Engineer: The target is a DUF424 family protein from Archaea: MVIVGDDMVAKVRVNMFPCENKTEIEVVSNSDGDFIITVVSSCAKAKKFIEGLNPLSLTDLSNKSESKIFKKFIESDMSANCLVLSGVLTAGWVEAGMIARSMAKKGVPLSIEFIE

The starting nanobody is: EVQLVESGGGVVQPGGSLRLSCAASGSTSGISLSAWYRQAPGKQRELVALILDTGTTYSADSVKGRFTISRVNAKDTVYLQMNSLRPEDTALYYCYMWQRIGGRSSKYWGQGTLVTVSS

The two are predicted to dock like this:
């Protein structure tokens, strides 16, 4: 997990399984209080999902029932369990200050592990 | 169509308290998020706290445990209770509200109220 300092951008990497696609998501705020996503992904579905989401508002990141992120995910052909949704939200939360940058800087992954 | 007016700023000593108010007027139905931001000189504006129409709140880690956002009855007034104030809390504090009516959304910013924490 790439962590942003005071002047750095919020960036996360989503590693999926079993499809093995990788998606890097960066979020930067602007002067209007909106958020701009940049994506690099091996997954066409993830790129299509993120296309057209900009700009995001604080409401899109925080209020599930009003969020265009959730609405677009529901309407998309993304797998229901795909972590790209969580990746967008997590990068956005770091940029918005809802996750402290000092905590994000620790680089501890958010993960789902198969256990036996 | 919504106007936001902040009040309650002032000069206070470290360790003191202030309560900021944000009064919304005009066509205020459909406000589903209210927030406080602050901007210190030479720094970017940063989120302090937000409250959703559901009552859910989030606060920045730098103010967690010291600042509390709340909303009273009519949803037209949002407060920020600021306790245990520090010099680094010195900033212009802005109210922000997000509104959706039908398929349209709007965001509103107040003009700001100055908080100065100094001995």
């Amino acid at each position: 997990m790439v962590i942003v300092g005071d002047d750095m951008v919020a960036k996360v990497r989503v590693n999926m399984f079993p499809c093995e696609n990788k998606t890097e998501i960066e979020v930067v705020s602007n002067s209007d209080g909106d958020f701009i996503i940049t994506v690099v992904s091996s997954c066409a579905k993830a790129k299509k999902f993120i296309e057209g989401l900009n700009p995001l508002s604080l409401t899109d990141l925080s209020n599930k029932s009003e969020s265009k992120i959730f609405k677009k995910f529901i309407e998309s052909d993304m797998s229901a369990n795909c972590l790209v949704l969580s990746g967008v939200l997590t990068a956005g939360w770091v940029e918005a200050g809802m996750i402290a940058r000092s905590m994000a800087k620790k680089g501890v992954p958010l993960s789902i592990e198969f256990i036996e | 169509e919504v106007q936001l007016v902040e009040s309650g700023g002032g000069v206070v000593q470290p360790g003191g308290s202030l309560r900021l108010s944000c009064a919304a007027s005009g066509s205020t139905s459909g406000i589903s998020l209210s927030a406080w931001y602050r901007q210190a000189p030479g720094k970017q504006r940063e989120l302090v706290a937000l409250i959703l129409d559901t009552g859910t709140t989030y606060s920045a880690d730098s103010v967690k445990g010291r600042f509390t956002i709340s909303r009273v009855n009519a949803k037209d007034t949002v407060y920020l209770q600021m306790n245990s104030l520090r010099p680094e809390d010195t900033a212009l504090y802005y109210c922000y509200m997000w509104q959706r009516i039908g398929g349209r959304s709007s965001k509103y910013w107040g003009q700001g109220t100055l908080v100065t924490v100094s001995s």

Analyst: All structures and changes in binding here are predictions rather than measurements.

Engineer: Numbering each chain sequentially, what do the binder substitutions L33V and Y58N do?

Analyst: In CDR1, L33 rests against target L58 and T59, and in CDR2, Y58 touches target W93 and M98. Predicted affinity falls. Valine keeps both partners and nearby contacts shift, but asparagine reaches only target M98, so the lost ring may be the cost.

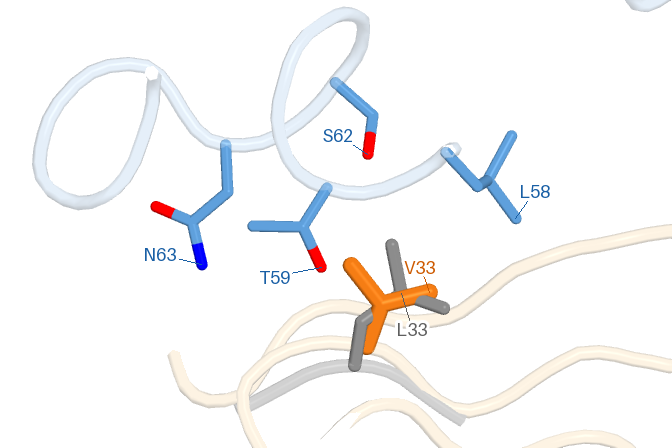
L33V beside target L58, T59, S62 and N63, with the old side chain gray, the new one orange and target residues blue. Dashes in these pictures mark polar contacts in a single prediction; the text counts only contacts that most of the models share.

Engineer: What about D53S with Y58L?

Analyst: Binder D53, in CDR2, sits near the like charge of target E66, while Y58 spans target W93 and M98. This candidate is predicted to bind worse. Serine has no steady partner, leucine misses target W93, and binder L50 and L52 lose some packing. That probably outweighs any relief from repulsion.

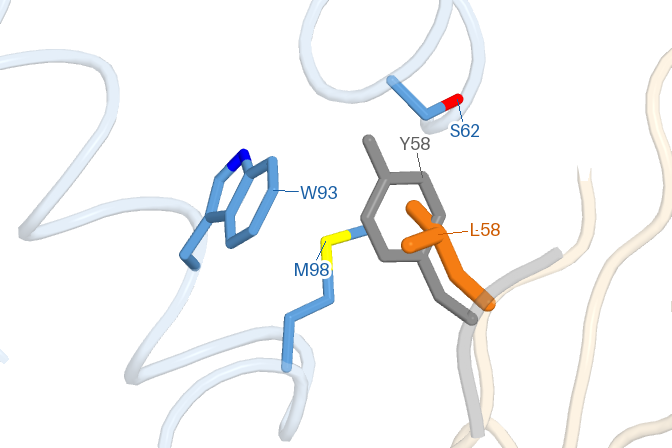
Y58L beside target S62, W93 and M98.

Engineer: And Y58T with Y96H?

Analyst: Y58 lies against target W93 and M98, whereas Y96, in CDR3, has no stable contact. Predicted affinity falls sharply. No reliable binding arrangement emerges, so contacts cannot explain the loss.

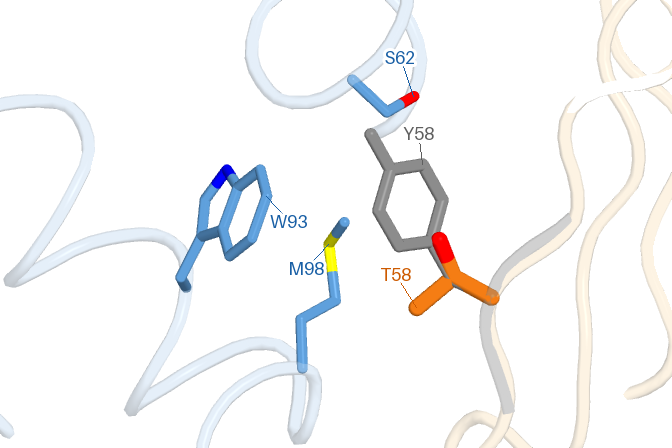
Y58T laid onto the parent's pose, near target S62, W93 and M98.

Engineer: How does D53Q with Y58P fare?

Analyst: It replaces the acid near target E66 and the ring on target W93 and M98, and is predicted to bind far worse. The complex is uncertain, though proline might distort the CDR2 backbone.

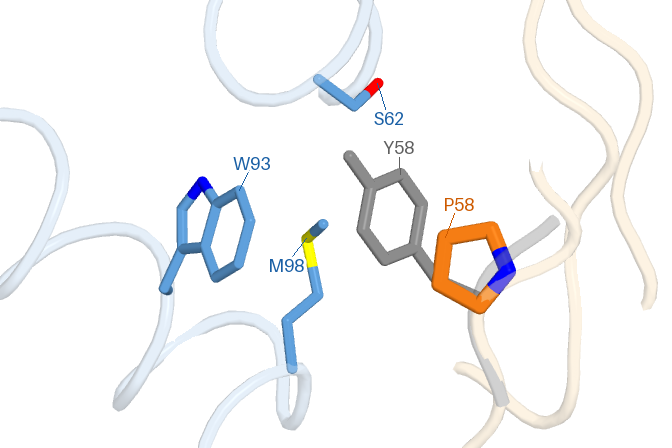
Y58P laid onto the parent's pose, near target S62, W93 and M98.

Engineer: What if that pair is D53E and Y58H?

Analyst: The acid near target E66 lengthens, and the ring on target W93 and M98 shrinks. Predicted affinity falls. Glutamate finds no lasting partner, and histidine touches only target M98, which binder L50 no longer reaches. A smaller, more polar ring may cover this nonpolar patch less well.

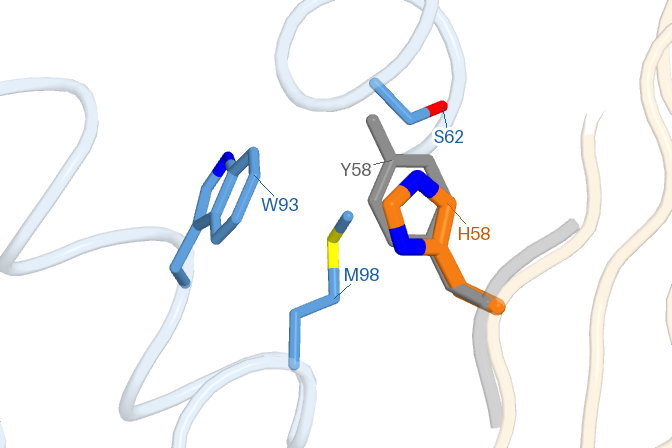
Y58H beside target S62, W93 and M98.

Engineer: What comes of L33Q with Y58E?

Analyst: L33 covers target L58 and T59, and Y58 covers target W93 and M98. Predicted affinity falls steeply, with no dependable placement of the binder. Burying polar or charged groups against these largely nonpolar residues is a plausible cost.

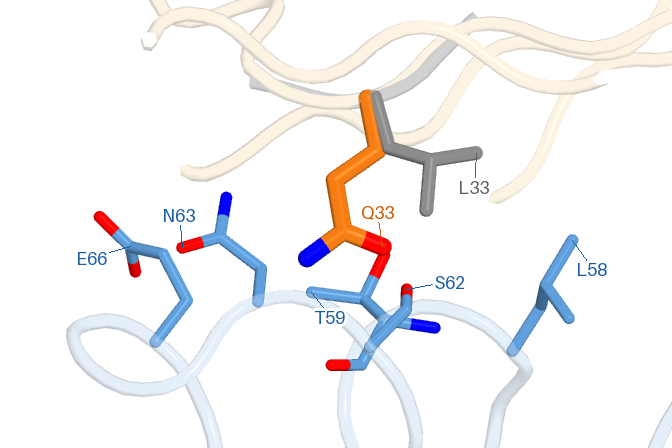
L33Q laid onto the parent's pose, near target L58, T59 and S62.

Engineer: And L50N with K107Y?

Analyst: In CDR2, L50 touches target L58, S62 and M98. In CDR3, K107 forms a salt bridge with target D34 and a hydrogen bond to the target D32 backbone. The candidate is predicted to bind much worse. Its contacts are unresolved, but losing either the hydrophobic side chain or the charge could matter.

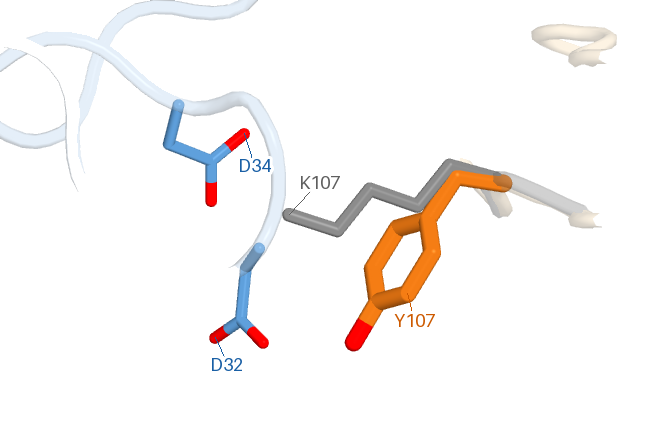
K107Y laid onto the parent's pose, near target D32 and D34.

Engineer: What do S32Y and L50F do?

Analyst: Binder S32, in CDR1, hydrogen-bonds through its backbone to target N63, and L50 sits among target L58, S62 and M98. Predicted affinity falls a long way. The rings may be too bulky, though there is no trustworthy pose to show it.

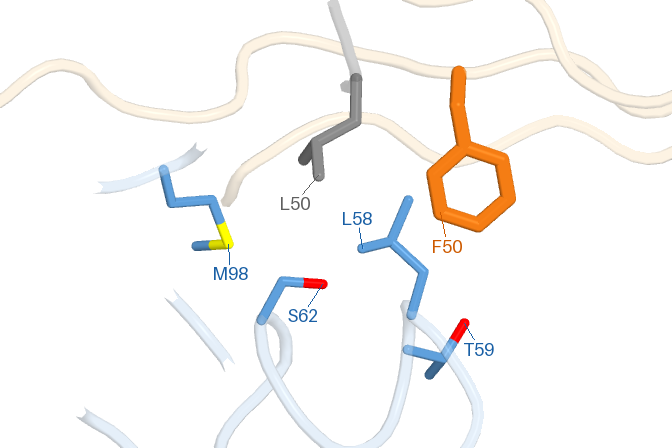
L50F beside target L58, T59, S62 and M98.

Engineer: How about S32N with D53Y?

Analyst: These replace the serine bonded to target N63 and the aspartate near target E66. The pair is predicted to bind far worse. Where the binder sits is unclear, leaving the cause open.

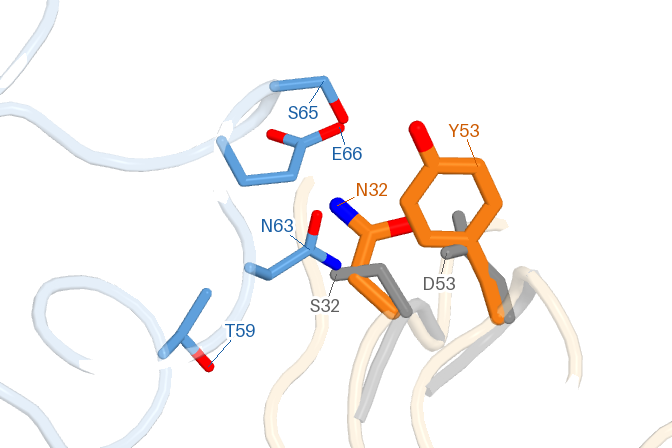
S32N and D53Y laid onto the parent's pose, near target T59, N63, S65 and E66.

Engineer: And L52W with D53N?

Analyst: L52, in CDR2, lies against target S62 and N63, with D53 near target E66. Predicted affinity falls sharply. No clear complex emerges; tryptophan may simply need more room than leucine's site offers.

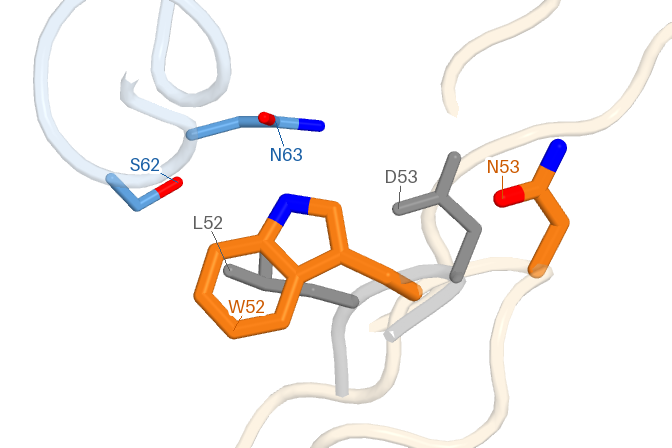
L52W and D53N beside target S62 and N63.

Engineer: What happens with L33T and Y58L?

Analyst: L33 meets target L58 and T59, and Y58 meets target W93 and M98. This candidate is predicted to bind much worse and cannot be placed reliably. A hydroxyl beside the target's leucine may compound the loss of the ring.

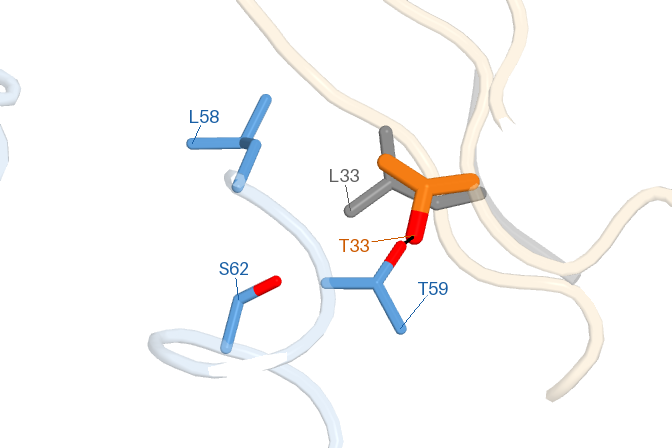
L33T beside target L58, T59 and S62.

Engineer: What about L33V with L52I?

Analyst: L33 touches target L58 and T59, and L52 touches target S62 and N63. Predicted affinity rises, and this becomes the parent sequence. Both new residues keep those partners. Binder S32 gains a hydrogen bond to target T59, Y96 replaces framework L47 against target L58, and binder W98 trades target E66 for S57. The same gains accompany the earlier L33V candidate, so valine may let its neighbours settle closer, this time with binder Y58 intact. Neither substitution is tested alone.

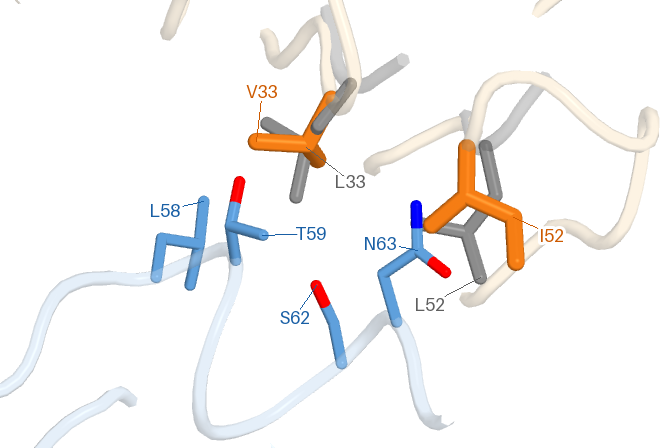
L33V and L52I beside target L58, T59, S62 and N63.

Engineer: From that parent, what do I52L and Y58L do?

Analyst: I52 rests on target S62 and N63. Y58 now touches target M98 and hydrogen-bonds to the backbone of target G97 and M98. Predicted affinity falls steeply. The restored L52 keeps its partners and the other leucine reaches target W93 and M98, but the hydrogen bonds vanish and binder L50 loses packing, both plausible costs.

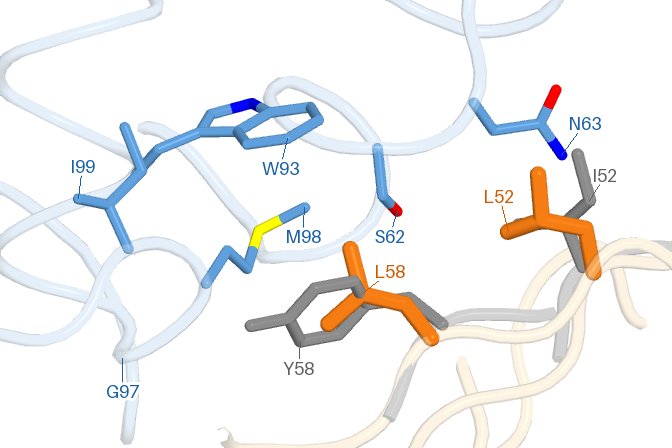
Y58L and I52L beside target S62, N63, W93, G97 and M98.

Engineer: And I52L with Y58T?

Analyst: Again, I52 starts on target S62 and N63, and Y58 on target G97 and M98. The candidate is predicted to bind far worse. Leucine preserves the contacts at 52, while threonine touches target M98 without the backbone bonds. It is probably too short to stand in for tyrosine.

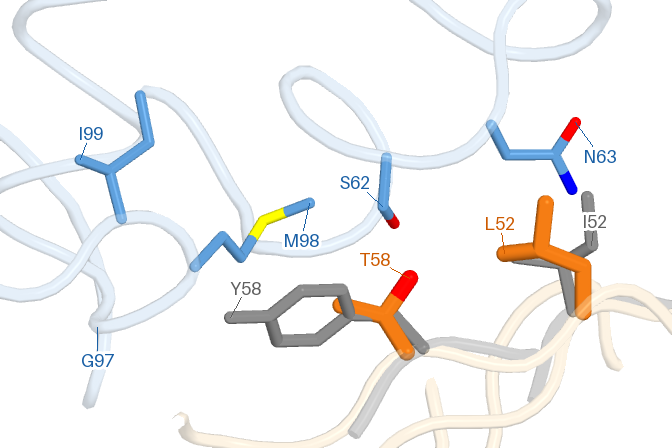
I52L and Y58T beside target S62, N63, G97 and M98.

Engineer: How does V33I with D53E fare?

Analyst: V33 contacts target L58 and T59, and D53, still near target E66, now hydrogen-bonds to target N63. Predicted affinity falls greatly, and the binding geometry is uncertain. Each side chain grows by just one carbon, which suggests little spare room at one or both sites.

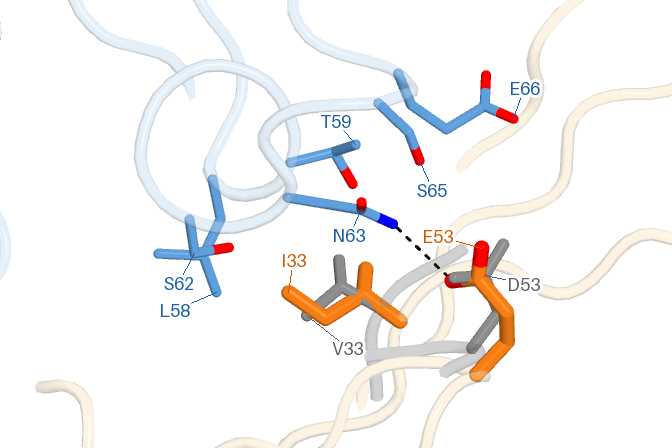
V33I and D53E beside target L58, T59, N63 and E66.

Engineer: What about Y58F with Y96F?

Analyst: Y58 bonds to the backbone of target G97 and M98, and Y96 leans on target L58. This is predicted to bind worse. The rings still touch target M98 and L58 respectively, but position 58 loses its hydrogen bonds. Framework R45 also loses one to target S31, while K107 gains one to target D32. Either missing hydroxyl could contribute.

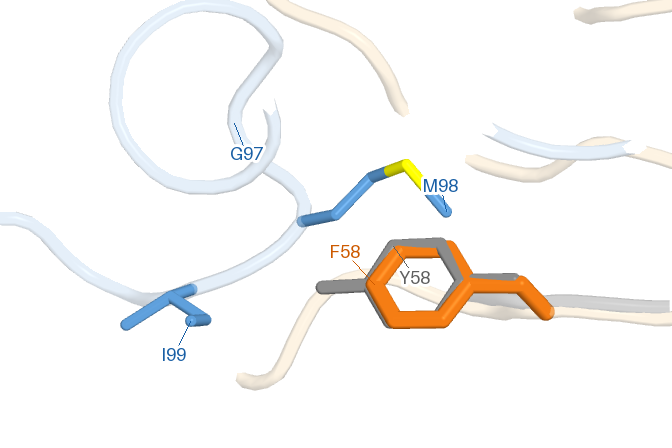
Y58F beside target G97, M98 and I99.

Engineer: And S32T with Y58F?

Analyst: S32 hydrogen-bonds to target T59 and N63, and Y58 to target G97 and M98. The candidate is predicted to bind better and becomes the parent sequence. Threonine keeps serine's bonds and adds packing against target T59 and E66, probably through its extra methyl group. Phenylalanine retains only the packing on target M98, so the hydroxyl at 58 appears dispensable in this combination.

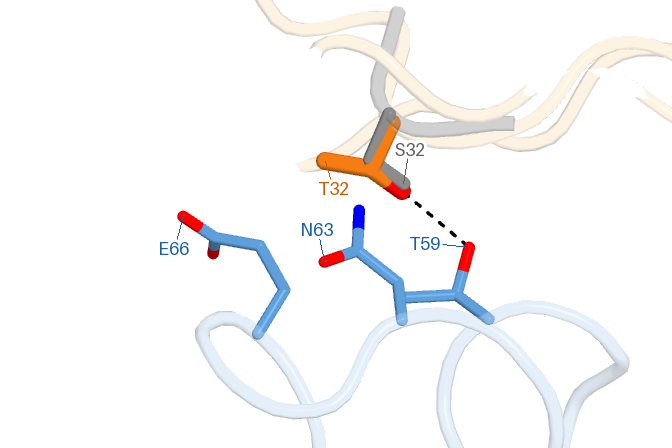
S32T beside target T59, N63 and E66.

Engineer: What do I52L and W98E do?

Analyst: I52 touches target S62 and N63, and binder W98, in CDR3, lies against target S57 and T59. Predicted affinity rises, and both substitutions enter the parent sequence. Leucine keeps the same partners. Glutamate hydrogen-bonds to target S57 and T59 and to the backbone of target L58 and T59. Binder R100 also gains contacts with target S57 and T59 and a salt bridge to target D60. Exposed backbone NH groups at the start of a helix suit a carboxylate, which may explain the gain, although W98E is not isolated.

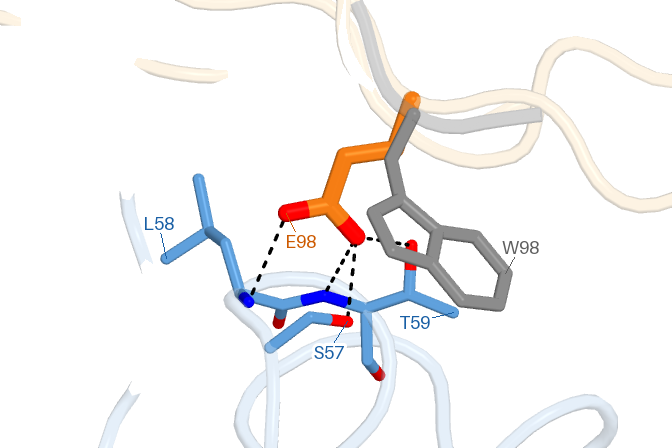
W98E beside target S57, L58 and T59.

Engineer: How about T32I with F58I?

Analyst: T32 touches target T59 and E66 and bonds to target T59 and N63, while F58 rests on target M98. Predicted affinity falls. I32 keeps the packing and backbone bond but cannot hydrogen-bond to target T59, and I58 touches target W93 and M98. Binder R100 leaves target S57, T59 and D60 for a salt bridge with E66. The disrupted polar network, the missing ring or both may be responsible.

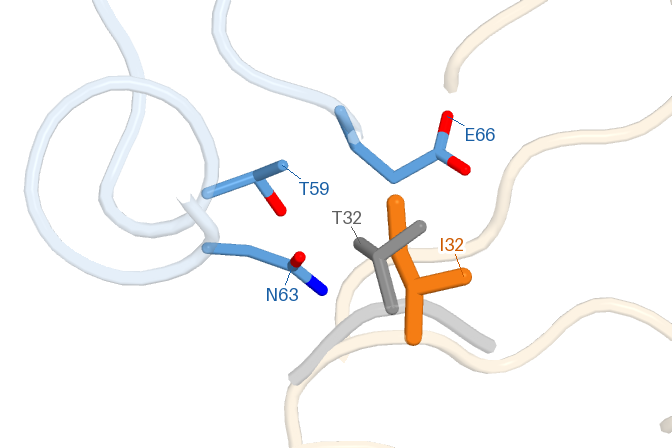
T32I beside target T59, N63 and E66.

Engineer: Which design is best overall?

Analyst: The parent sequence carrying S32T, L33V, Y58F and W98E, with position 52 back to leucine. Its interface is confidently modelled, and it is predicted to bind far better than the start: EVQLVESGGGVVQPGGSLRLSCAASGSTSGITVSAWYRQAPGKQRELVALILDTGTTFSADSVKGRFTISRVNAKDTVYLQMNSLRPEDTALYYCYMEQRIGGRSSKYWGQGTLVTVSS

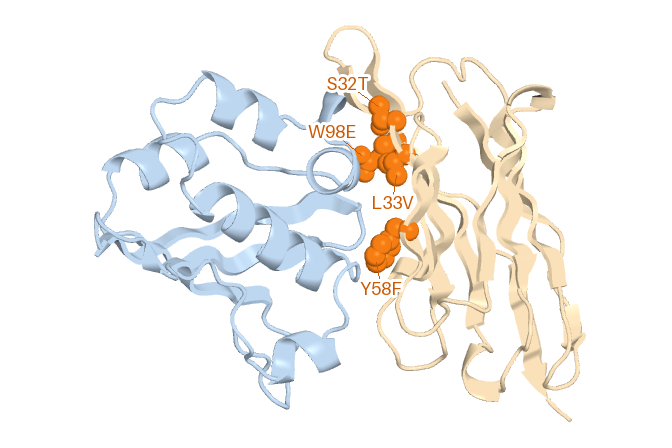
The final complex, with the target pale blue, the binder pale orange and side chains that differ from the start as orange spheres.

Engineer: What does this target want from a binder?

Analyst: The predictions favor compact hydrophobic packing beside a hydrogen-bond network. Binder V33, L50 and Y96 gather around target L58, and L50 shares target M98 with binder position 58, preferably phenylalanine or tyrosine. Leucine or isoleucine at 52 fits against target S62 and N63. Along target S57 to D60, the favored partners are threonine at 32, glutamate at 98 and arginine at 100. The binder also keeps D53 bonded to target N63 and K107 paired with target D34.

Because the substitutions come in pairs, advice on single positions is tentative. Still, the predictions disfavor polar residues at 33 or 50, bulky rings at 32, 50 or 52, and aliphatic or smaller polar residues at 58. No candidate replacing D53 is predicted to bind better, despite the like charge nearby.